# Mutating an antibody Fv against an ArsR family transcriptional regulator

The target was an ArsR family transcriptional regulator from the TACK group: MDLEDILSSSCRRKIIKYLAENGPTNIMQLILGIRGKYPQTNAELQILQKEDIILDQHTGRMRIIRLNKENPNTNLVLQALKLLNSGKNKNKLQK

The starting Fv, numbered sequentially along each chain, was: VH: EVQLLESGGGLVQPGGSLRLSCAASGFTISSYVMAWVRQAPGKGLEWVSLLYLNGSNAYYADSVKGRFTISRDNSKNTLFLQMNRLRVEDTAVYFCVRGSFESLFGLDLWGRGTLVTVSS VL: DIQMTQSPSTLSASVGDRVTMTCRASQTIYNFLAWYQQKPGKAPKLLIYQASSLQSGIPSRFSGSGSGTEFTLTISSLQPDDVATYYCQQNLDPYTFGLGTKVEIK

Computed backbone of the complex, before any changes:
Amino acid sequence: MDLEDILSSSCRRKIIKYLAENGPTNIMQLILGIRGKYPQTNAELQILQKEDIILDQHTGRMRIIRLNKENPNTNLVLQALKLLNSGKNKNKLQK
Amino acid sequence: EVQLLESGGGLVQPGGSLRLSCAASGFTISSYVMAWVRQAPGKGLEWVSLLYLNGSNAYYADSVKGRFTISRDNSKNTLFLQMNRLRVEDTAVYFCVRGSFESLFGLDLWGRGTLVTVSS
Amino acid sequence: DIQMTQSPSTLSASVGDRVTMTCRASQTIYNFLAWYQQKPGKAPKLLIYQASSLQSGIPSRFSGSGSGTEFTLTISSLQPDDVATYYCQQNLDPYTFGLGTKVEIK
């Protein structure tokens, strides 16, 4: 997928922003934090993992999700998402 | 206006404890990464601790791990650093700092700092 | 553990000069690097984030460049107000600061 496709899903944008803001996160905390549902969130996590944007780590009974900062594409996605949020913030400024 | 104000520094003996407070105004601290950075007199900057937005993800420098605890009280919009078993090496100005998504977690807001002196 | 090495430790220049200082990481940090300015008795101030992005409110004479392991902060025309110590900082794996470059006027 290209950058535009990765960022086209509201759920994927929420996942990426949440992980950027919260660091390594348990799957249940992530779902609660983005106000998501497990089936949808899990499907989006599989897409992000296939694109190497996140790491989905199972350690014993814990499932930890983190951004893959070792992949340069993750940095490009974060920069693009930051710019999208800046545009939204300017559009929300009113009297 | 947007600002951070630290308090609670002072003189303490080795082995003692101290609790730093950082009052935030103009923004909600639970919406940002919050951290403590310290600077020993005449020295450079050293990261101490980090608290992510969800408040349960806390991280510590190896030099303070097990002795310091970062926390926040969202109702008071205040960040804390509980410092136990203080050492002379912990003597520094302690800065409360904020990291935002807007700056991709560069530390974009700093308090004026509070001095902690650990001496016998 | 990611070490950040800054050079030079002290830099003297004249007003109007182009000033360049470097920061080297012990392993690739991609572009997860920030630059800070600190004047004596004051808190640091963010200048540059993500290696090259200028923080809001910072004069355009400041610029950052580099990626991977080698980074540069440039002041295109040094002003008296720029006398300070400059720190680089990686934010890939929590945080590590360099030891600083002190900039002085000749």

All structures and binding outcomes here came from computational predictions of the complex, and none was measured.

## Heavy E102G + light F32G

With heavy E102G + light F32G, the Fv was predicted to bind far less strongly than the starting design, which remained the current lead. Light F32 had rested against target K69 and N75, whereas heavy E102 only grazed target K82 and N89. The mutant could not be placed reliably on the target. Losing the ring seemed the likelier cause, although two new glycines could also have loosened the loops.

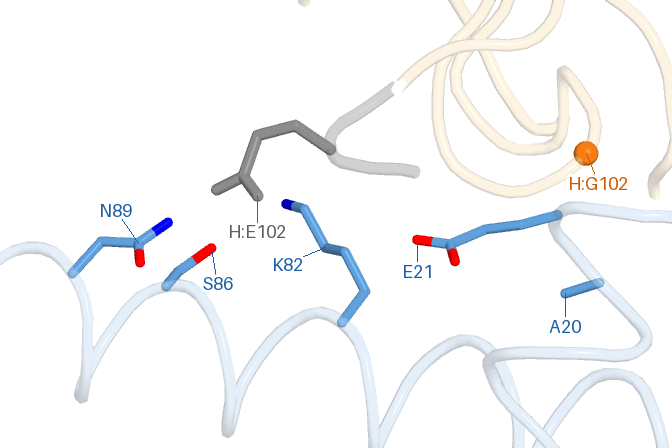
Heavy E102G overlaid on the earlier pose near target K82 and N89, with the old side chain gray, the new residue orange and target residues blue. The close-ups each come from a single predicted structure, whose polar contacts are dashed; some don't hold up in repeat predictions, and the text doesn't count them.

## Heavy F105G + light N31A

The Fv carrying heavy F105G + light N31A was expected to bind much less avidly than the current lead. Heavy F105 had covered target A20 and E21, and light N31 had hydrogen-bonded to target N75. Neither replacement could reproduce those side-chain interactions, and no convincing binding mode emerged. Both mutations were dropped.

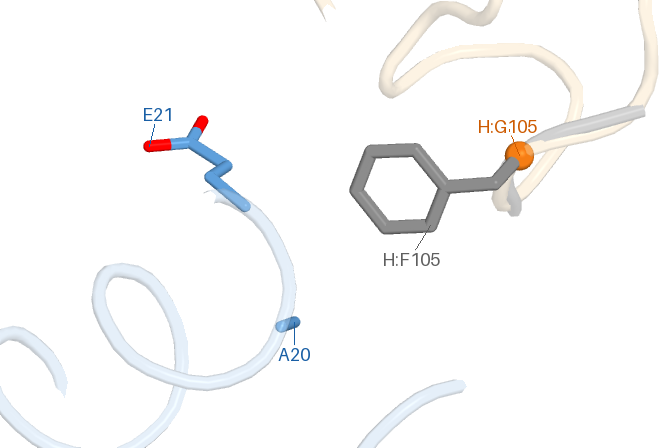
Heavy F105G overlaid on the earlier pose beside target A20 and E21.

## Heavy Y52D + N54T

Heavy Y52D + N54T, both in CDR-H2, sharply weakened predicted binding and were discarded. Heavy Y52 had lain across target E21, N22 and G23, while heavy N54 met target N22 through packing and a backbone hydrogen bond. The mutant's pose was uncertain. Replacing a broad ring with a carboxylate near target E21 plausibly cost packing and added repulsion, but the threonine's share could not be separated.

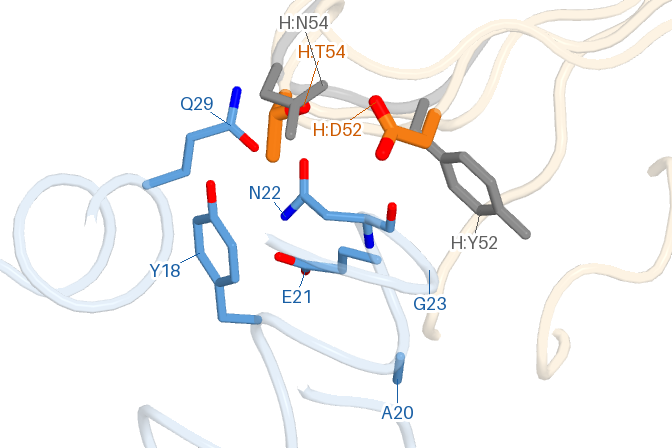
Heavy Y52D + N54T superimposed on the earlier pose around target E21, N22 and G23.

## Light N31S + L92K

Against the target, the light N31S + L92K mutant was predicted to perform better than the current lead. Light L92 had simply leaned on target K69. Lysine kept that packing, added a backbone hydrogen bond to the same residue and formed a salt bridge with target E70. Light S31 gave up the hydrogen bond to target N75, while light F32 gained contact with target L78. The new charge pair probably outweighed the loss, and this double mutant became the current lead.

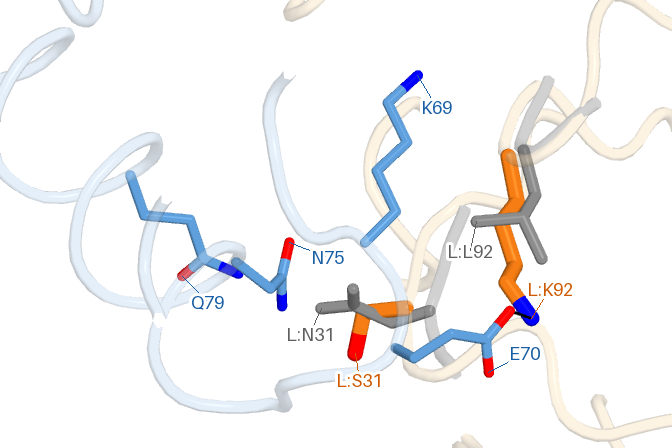
Light N31S + L92K with target K69, E70, N75 and Q79.

## Light S31H + K92Q

Modelled binding after light S31H + K92Q was far worse than that of the current lead, so neither was kept. Neutral glutamine could not preserve the salt bridge to target E70, and histidine added bulk where serine had only brushed target N75 and Q79. Without a dependable pose, the two effects could not be disentangled.

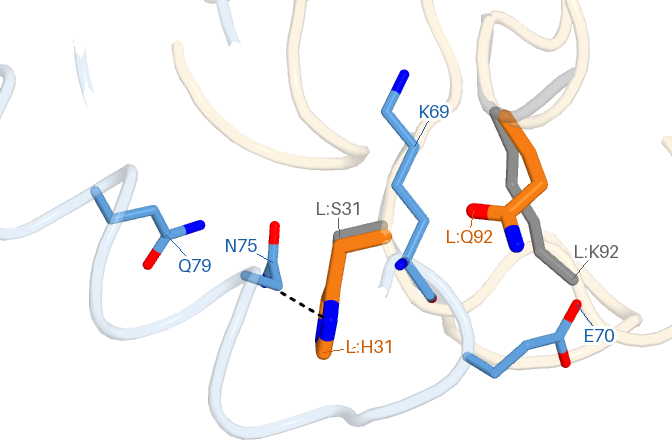
Light S31H + K92Q with target K69, E70, N75 and Q79.

## Heavy Y52D + light F32V

With heavy Y52D + light F32V, the Fv was predicted to bind far less strongly, and the current lead stood. Two rings went at once, one from target E21, N22 and G23, the other from target K69, N75 and L78. No well-defined complex resulted. Heavy Y52D had now appeared in two poor mutants, though never alone.

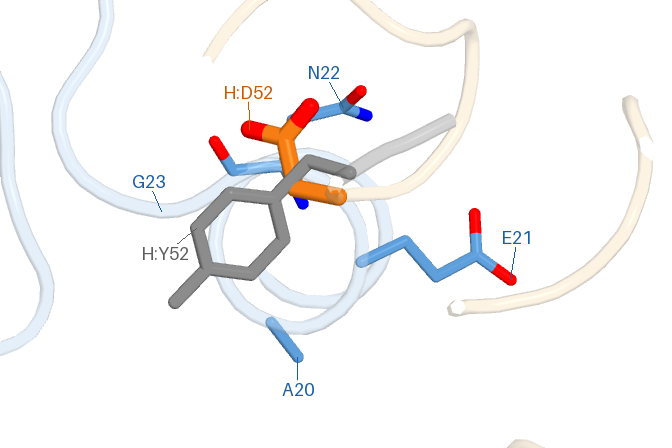
Heavy Y52D overlaid on the earlier pose near target E21, N22 and G23.

## Heavy G55P + light Y30F

The Fv carrying heavy G55P + light Y30F was expected to bind much more avidly and became the current lead. Removing the light Y30 hydroxyl sacrificed a hydrogen bond to the backbone of target E70, but the ring extended its packing from target E70 and P72 to N71 and N75. Light S31 also gained a backbone hydrogen bond to target N75.

Heavy position 55 made no persistent target contact as either residue, although neighbouring heavy N54 gained a hydrogen bond to target Q29. Proline may have stiffened CDR-H2 while phenylalanine seated CDR-L1 more snugly, but neither could be credited separately.

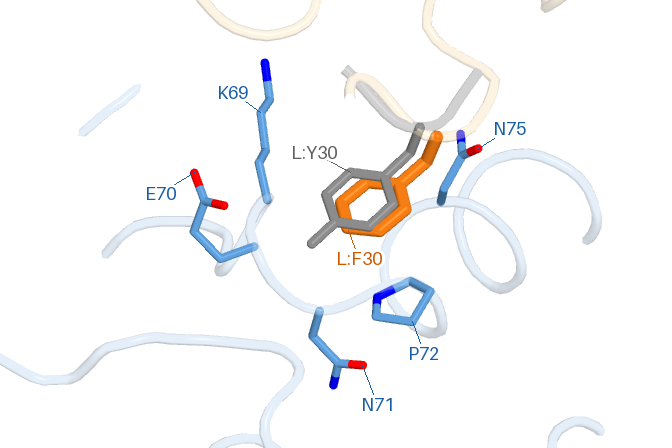
Light Y30F against target E70, N71, P72 and N75.

## Light K92F

Light K92F, in CDR-L3, greatly weakened predicted binding and was rejected. Phenylalanine lay against target K69 and E70 and made a backbone hydrogen bond to the former, but the salt bridge was gone. Despite some gains elsewhere, light S31 and Q50 lost their hydrogen bonds to target N75. This single mutation suggested that packing was no substitute for a positive charge opposite target E70.

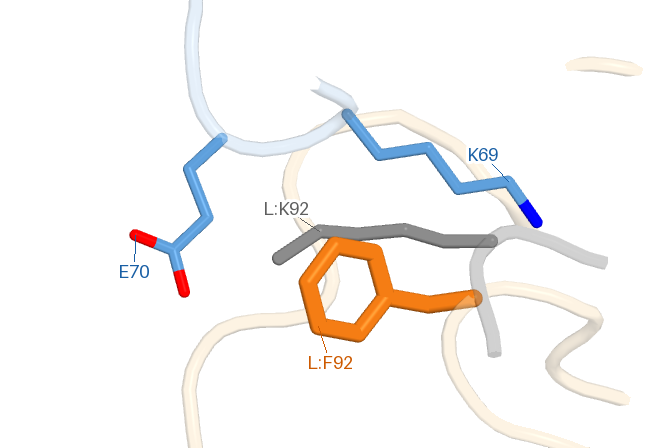
Light K92F beside target K69 and E70.

## Heavy L53S + F101E

The heavy L53S + F101E mutant performed far worse than the current lead in the predictions and was set aside. Heavy F101 had nestled among target K17, A20, L81 and K82, while heavy L53 held target E21 through packing and a main-chain hydrogen bond. No trustworthy pose remained. Despite the nearby lysines, glutamate was probably ill suited to a patch that offered the ring mostly hydrocarbon, though shortening the leucine may also have hurt.

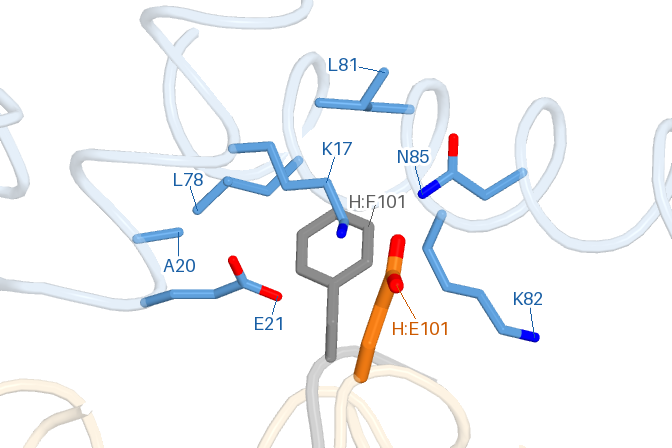
Heavy F101E superimposed on the earlier pose among target K17, A20, L81 and K82.

## Light F32N

Computed binding after light F32N was about on par with that of the current lead. Ring packing against target N75 and L78 gave way to a hydrogen bond with target N75. Meanwhile, light S31 lost its bond to that residue and light K92 its packing on target K69. The polar contact apparently compensated, so a ring was not indispensable here, but the mutation was not adopted.

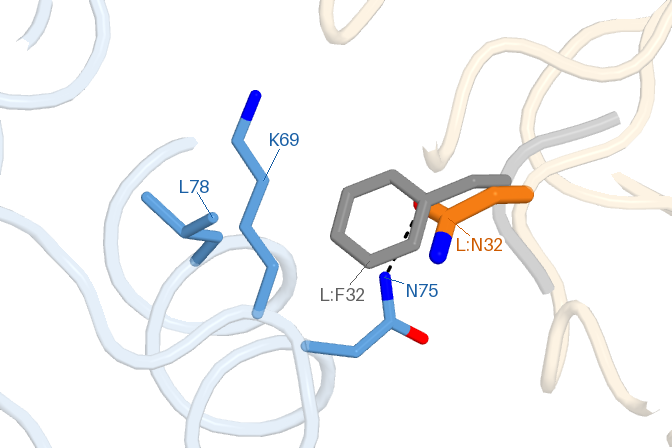
Light F32N with target K69, N75 and L78.

## Heavy F105T

With heavy F105T, the Fv was predicted to bind far less strongly, so phenylalanine stayed. The ring had covered target A20 and E21, whereas threonine scarcely reached the alanine. Light F30 also slipped off target N71 and N75, suggesting that this large CDR-H3 side chain helped position the light chain too.

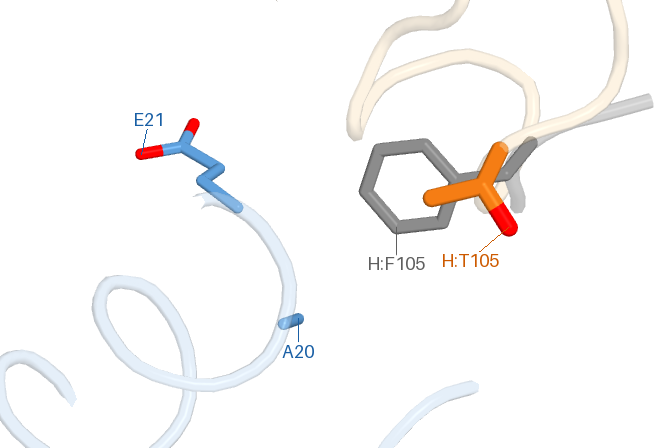
Heavy F105T beside target A20 and E21.

## Light S31H

The Fv carrying light S31H was expected to bind about as avidly as the current lead, which was retained. Histidine kept the backbone hydrogen bond to target N75 and added another through its side chain, but light Q50 lost one to target Q79. This tolerance pointed to light K92Q as the main liability in the earlier pairing, although the background had since changed.

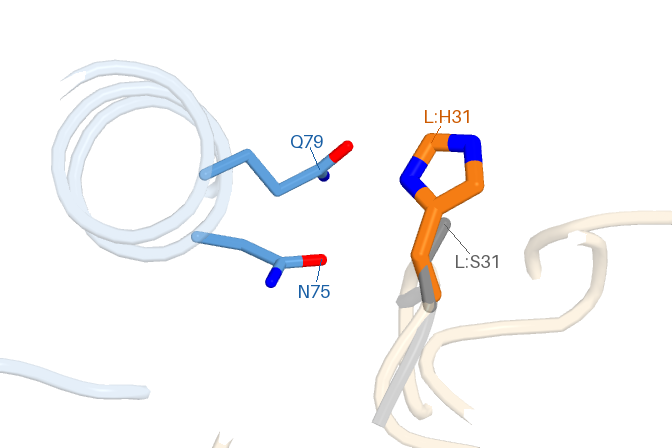
Light S31H near target N75 and Q79.

## Heavy Y52T + F105Q

Heavy Y52T + F105Q, spanning CDR-H2 and CDR-H3, severely weakened modelled binding and went no further. Threonine packed against and hydrogen-bonded to target N22 but lacked tyrosine's reach to target E21 and G23. Glutamine only skimmed target A20 and E21, and heavy L53 lost its main-chain bond to the latter. The new polar contacts seemed unable to replace two aromatic surfaces.

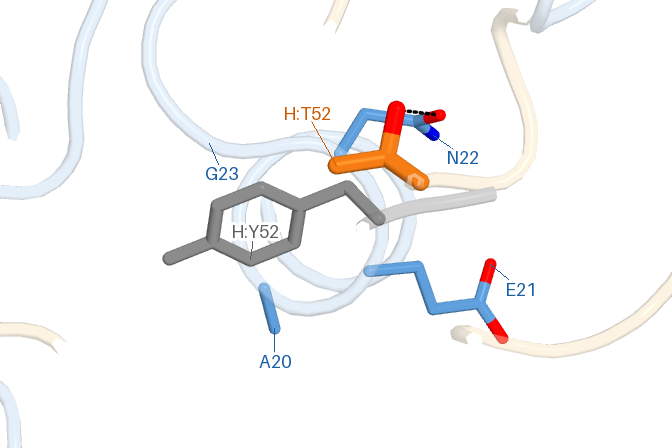
Heavy Y52T with target E21, N22 and G23.

## Heavy L104G

Against the target, the heavy L104G mutant was computed to perform far worse than the current lead and was dropped. Leucine had fitted against target L78, Q79 and K82 along a helix, while glycine made only glancing contact with the lysine. Light Y49 also lost its hydrogen bond to target K82. The leucine probably both buried helical surface and steadied neighbouring contacts.

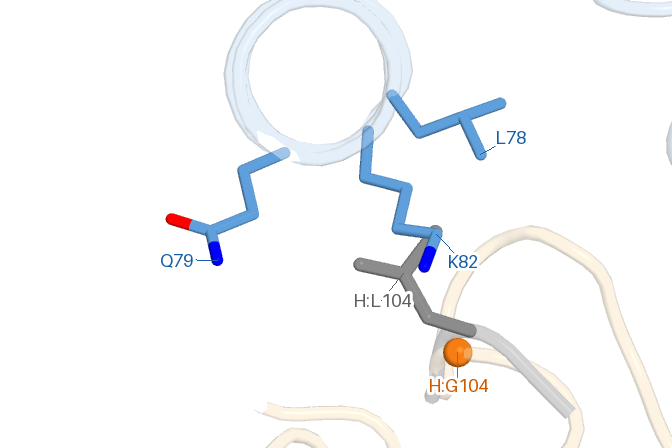
Heavy L104G facing target L78, Q79 and K82.

## Light F32Y

Predicted binding after light F32Y was better than that of the current lead, and the mutation was carried forward. Phenylalanine had been contacting target N75 and L78, and tyrosine kept both while also reaching target K69. No new hydrogen bond was evident, so the benefit plausibly came from broader packing by a ring whose polar tip suited these partly polar surroundings.

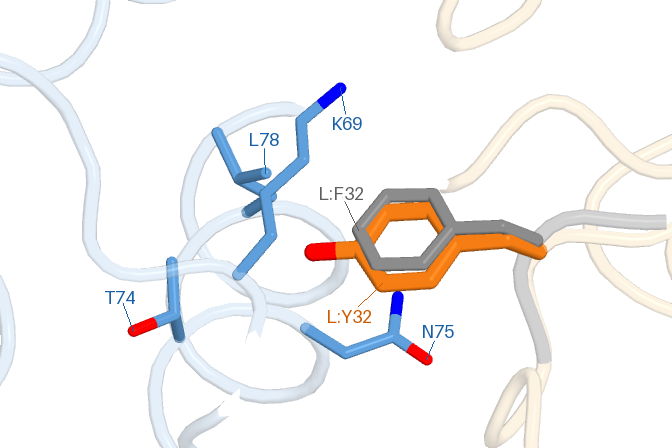
Light F32Y among target K69, T74, N75 and L78.

## Heavy E102Y + L104D

With heavy E102Y + L104D, the Fv was predicted to bind far less strongly, and neither mutation was kept. Heavy D104 abandoned the leucine's helical patch for a salt bridge with target K69. Heavy Y102, replacing a peripheral glutamate, settled on target K17, A20 and E21, while heavy F101 lost the first two. Heavy F105 shifted onto target L78, Q79 and K82. The new contacts apparently did not repay this rearrangement of CDR-H3.

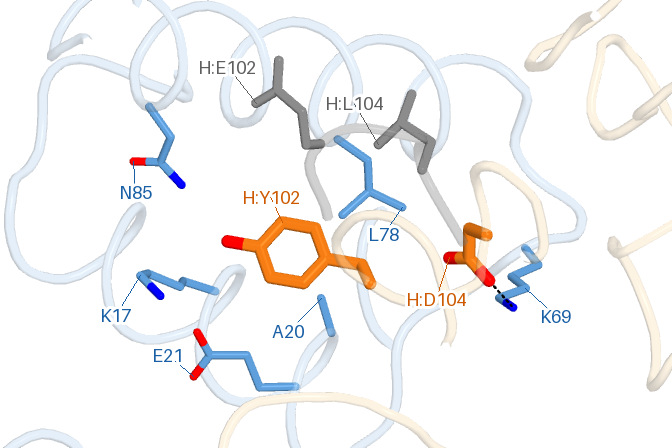
Heavy E102Y + L104D near target K17, A20, E21 and K69, with the earlier Fv laid onto the new pose.

## Heavy N57I + light Y32D

The Fv carrying heavy N57I + light Y32D was expected to bind much less avidly than the current lead, which stayed. Isoleucine touched target N22 but could not make asparagine's hydrogen bonds to the backbone of target N22 and P24. Light D32 exchanged packing on target K69, N75 and L78 for a salt bridge to that lysine. Since asparagine had been tolerated at light 32, ring loss alone seemed an incomplete explanation.

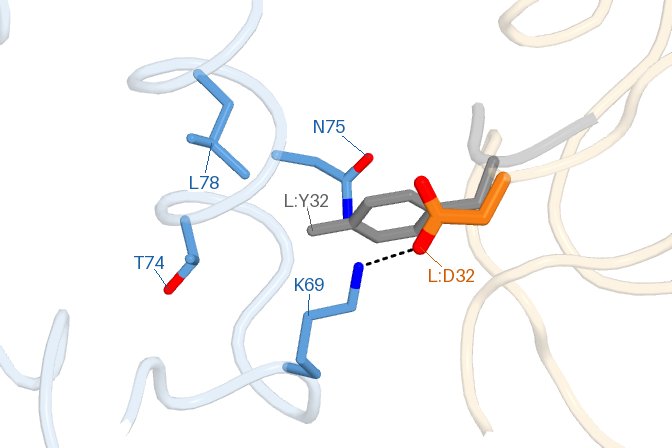
Light Y32D with target K69, N75 and L78.

## Heavy G55P + light Y30F + N31S + F32Y + L92K

The best design combined heavy G55P with light Y30F + N31S + F32Y + L92K. Its interface was confidently modelled, and it was predicted to bind far better than the starting Fv.

Its sequence was: VH: EVQLLESGGGLVQPGGSLRLSCAASGFTISSYVMAWVRQAPGKGLEWVSLLYLNPSNAYYADSVKGRFTISRDNSKNTLFLQMNRLRVEDTAVYFCVRGSFESLFGLDLWGRGTLVTVSS VL: DIQMTQSPSTLSASVGDRVTMTCRASQTIFSYLAWYQQKPGKAPKLLIYQASSLQSGIPSRFSGSGSGTEFTLTISSLQPDDVATYYCQQNKDPYTFGLGTKVEIK

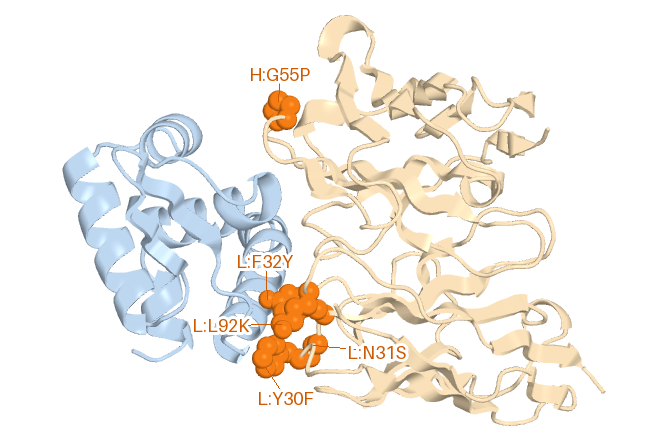
The final complex, with the target pale blue, the Fv pale orange and side chains differing from the start as orange spheres.

## What this target wanted from a binder

The predictions favored large hydrophobic side chains in CDR-H3: heavy F101 against target K17, A20, L81 and K82, heavy L104 against target L78, Q79 and K82, and heavy F105 over target A20 and E21. Single mutations supported the last two. Evidence for heavy F101 came from a double mutant, as it did for keeping aromatic heavy Y52, aliphatic L53 and hydrogen-bonding N54 and N57 around target E21 to P24.

In the light chain, they favored lysine at 92 opposite target E70 and tyrosine at 32 across target K69, N75 and L78. Light F30 and heavy P55 helped as a pair, while light 31 accepted serine or histidine. The changes to avoid were shrinking the CDR-H3 anchors, removing the charge at light 92 and, judging from double mutants, putting acidic residues in packing positions, even where they found a salt bridge.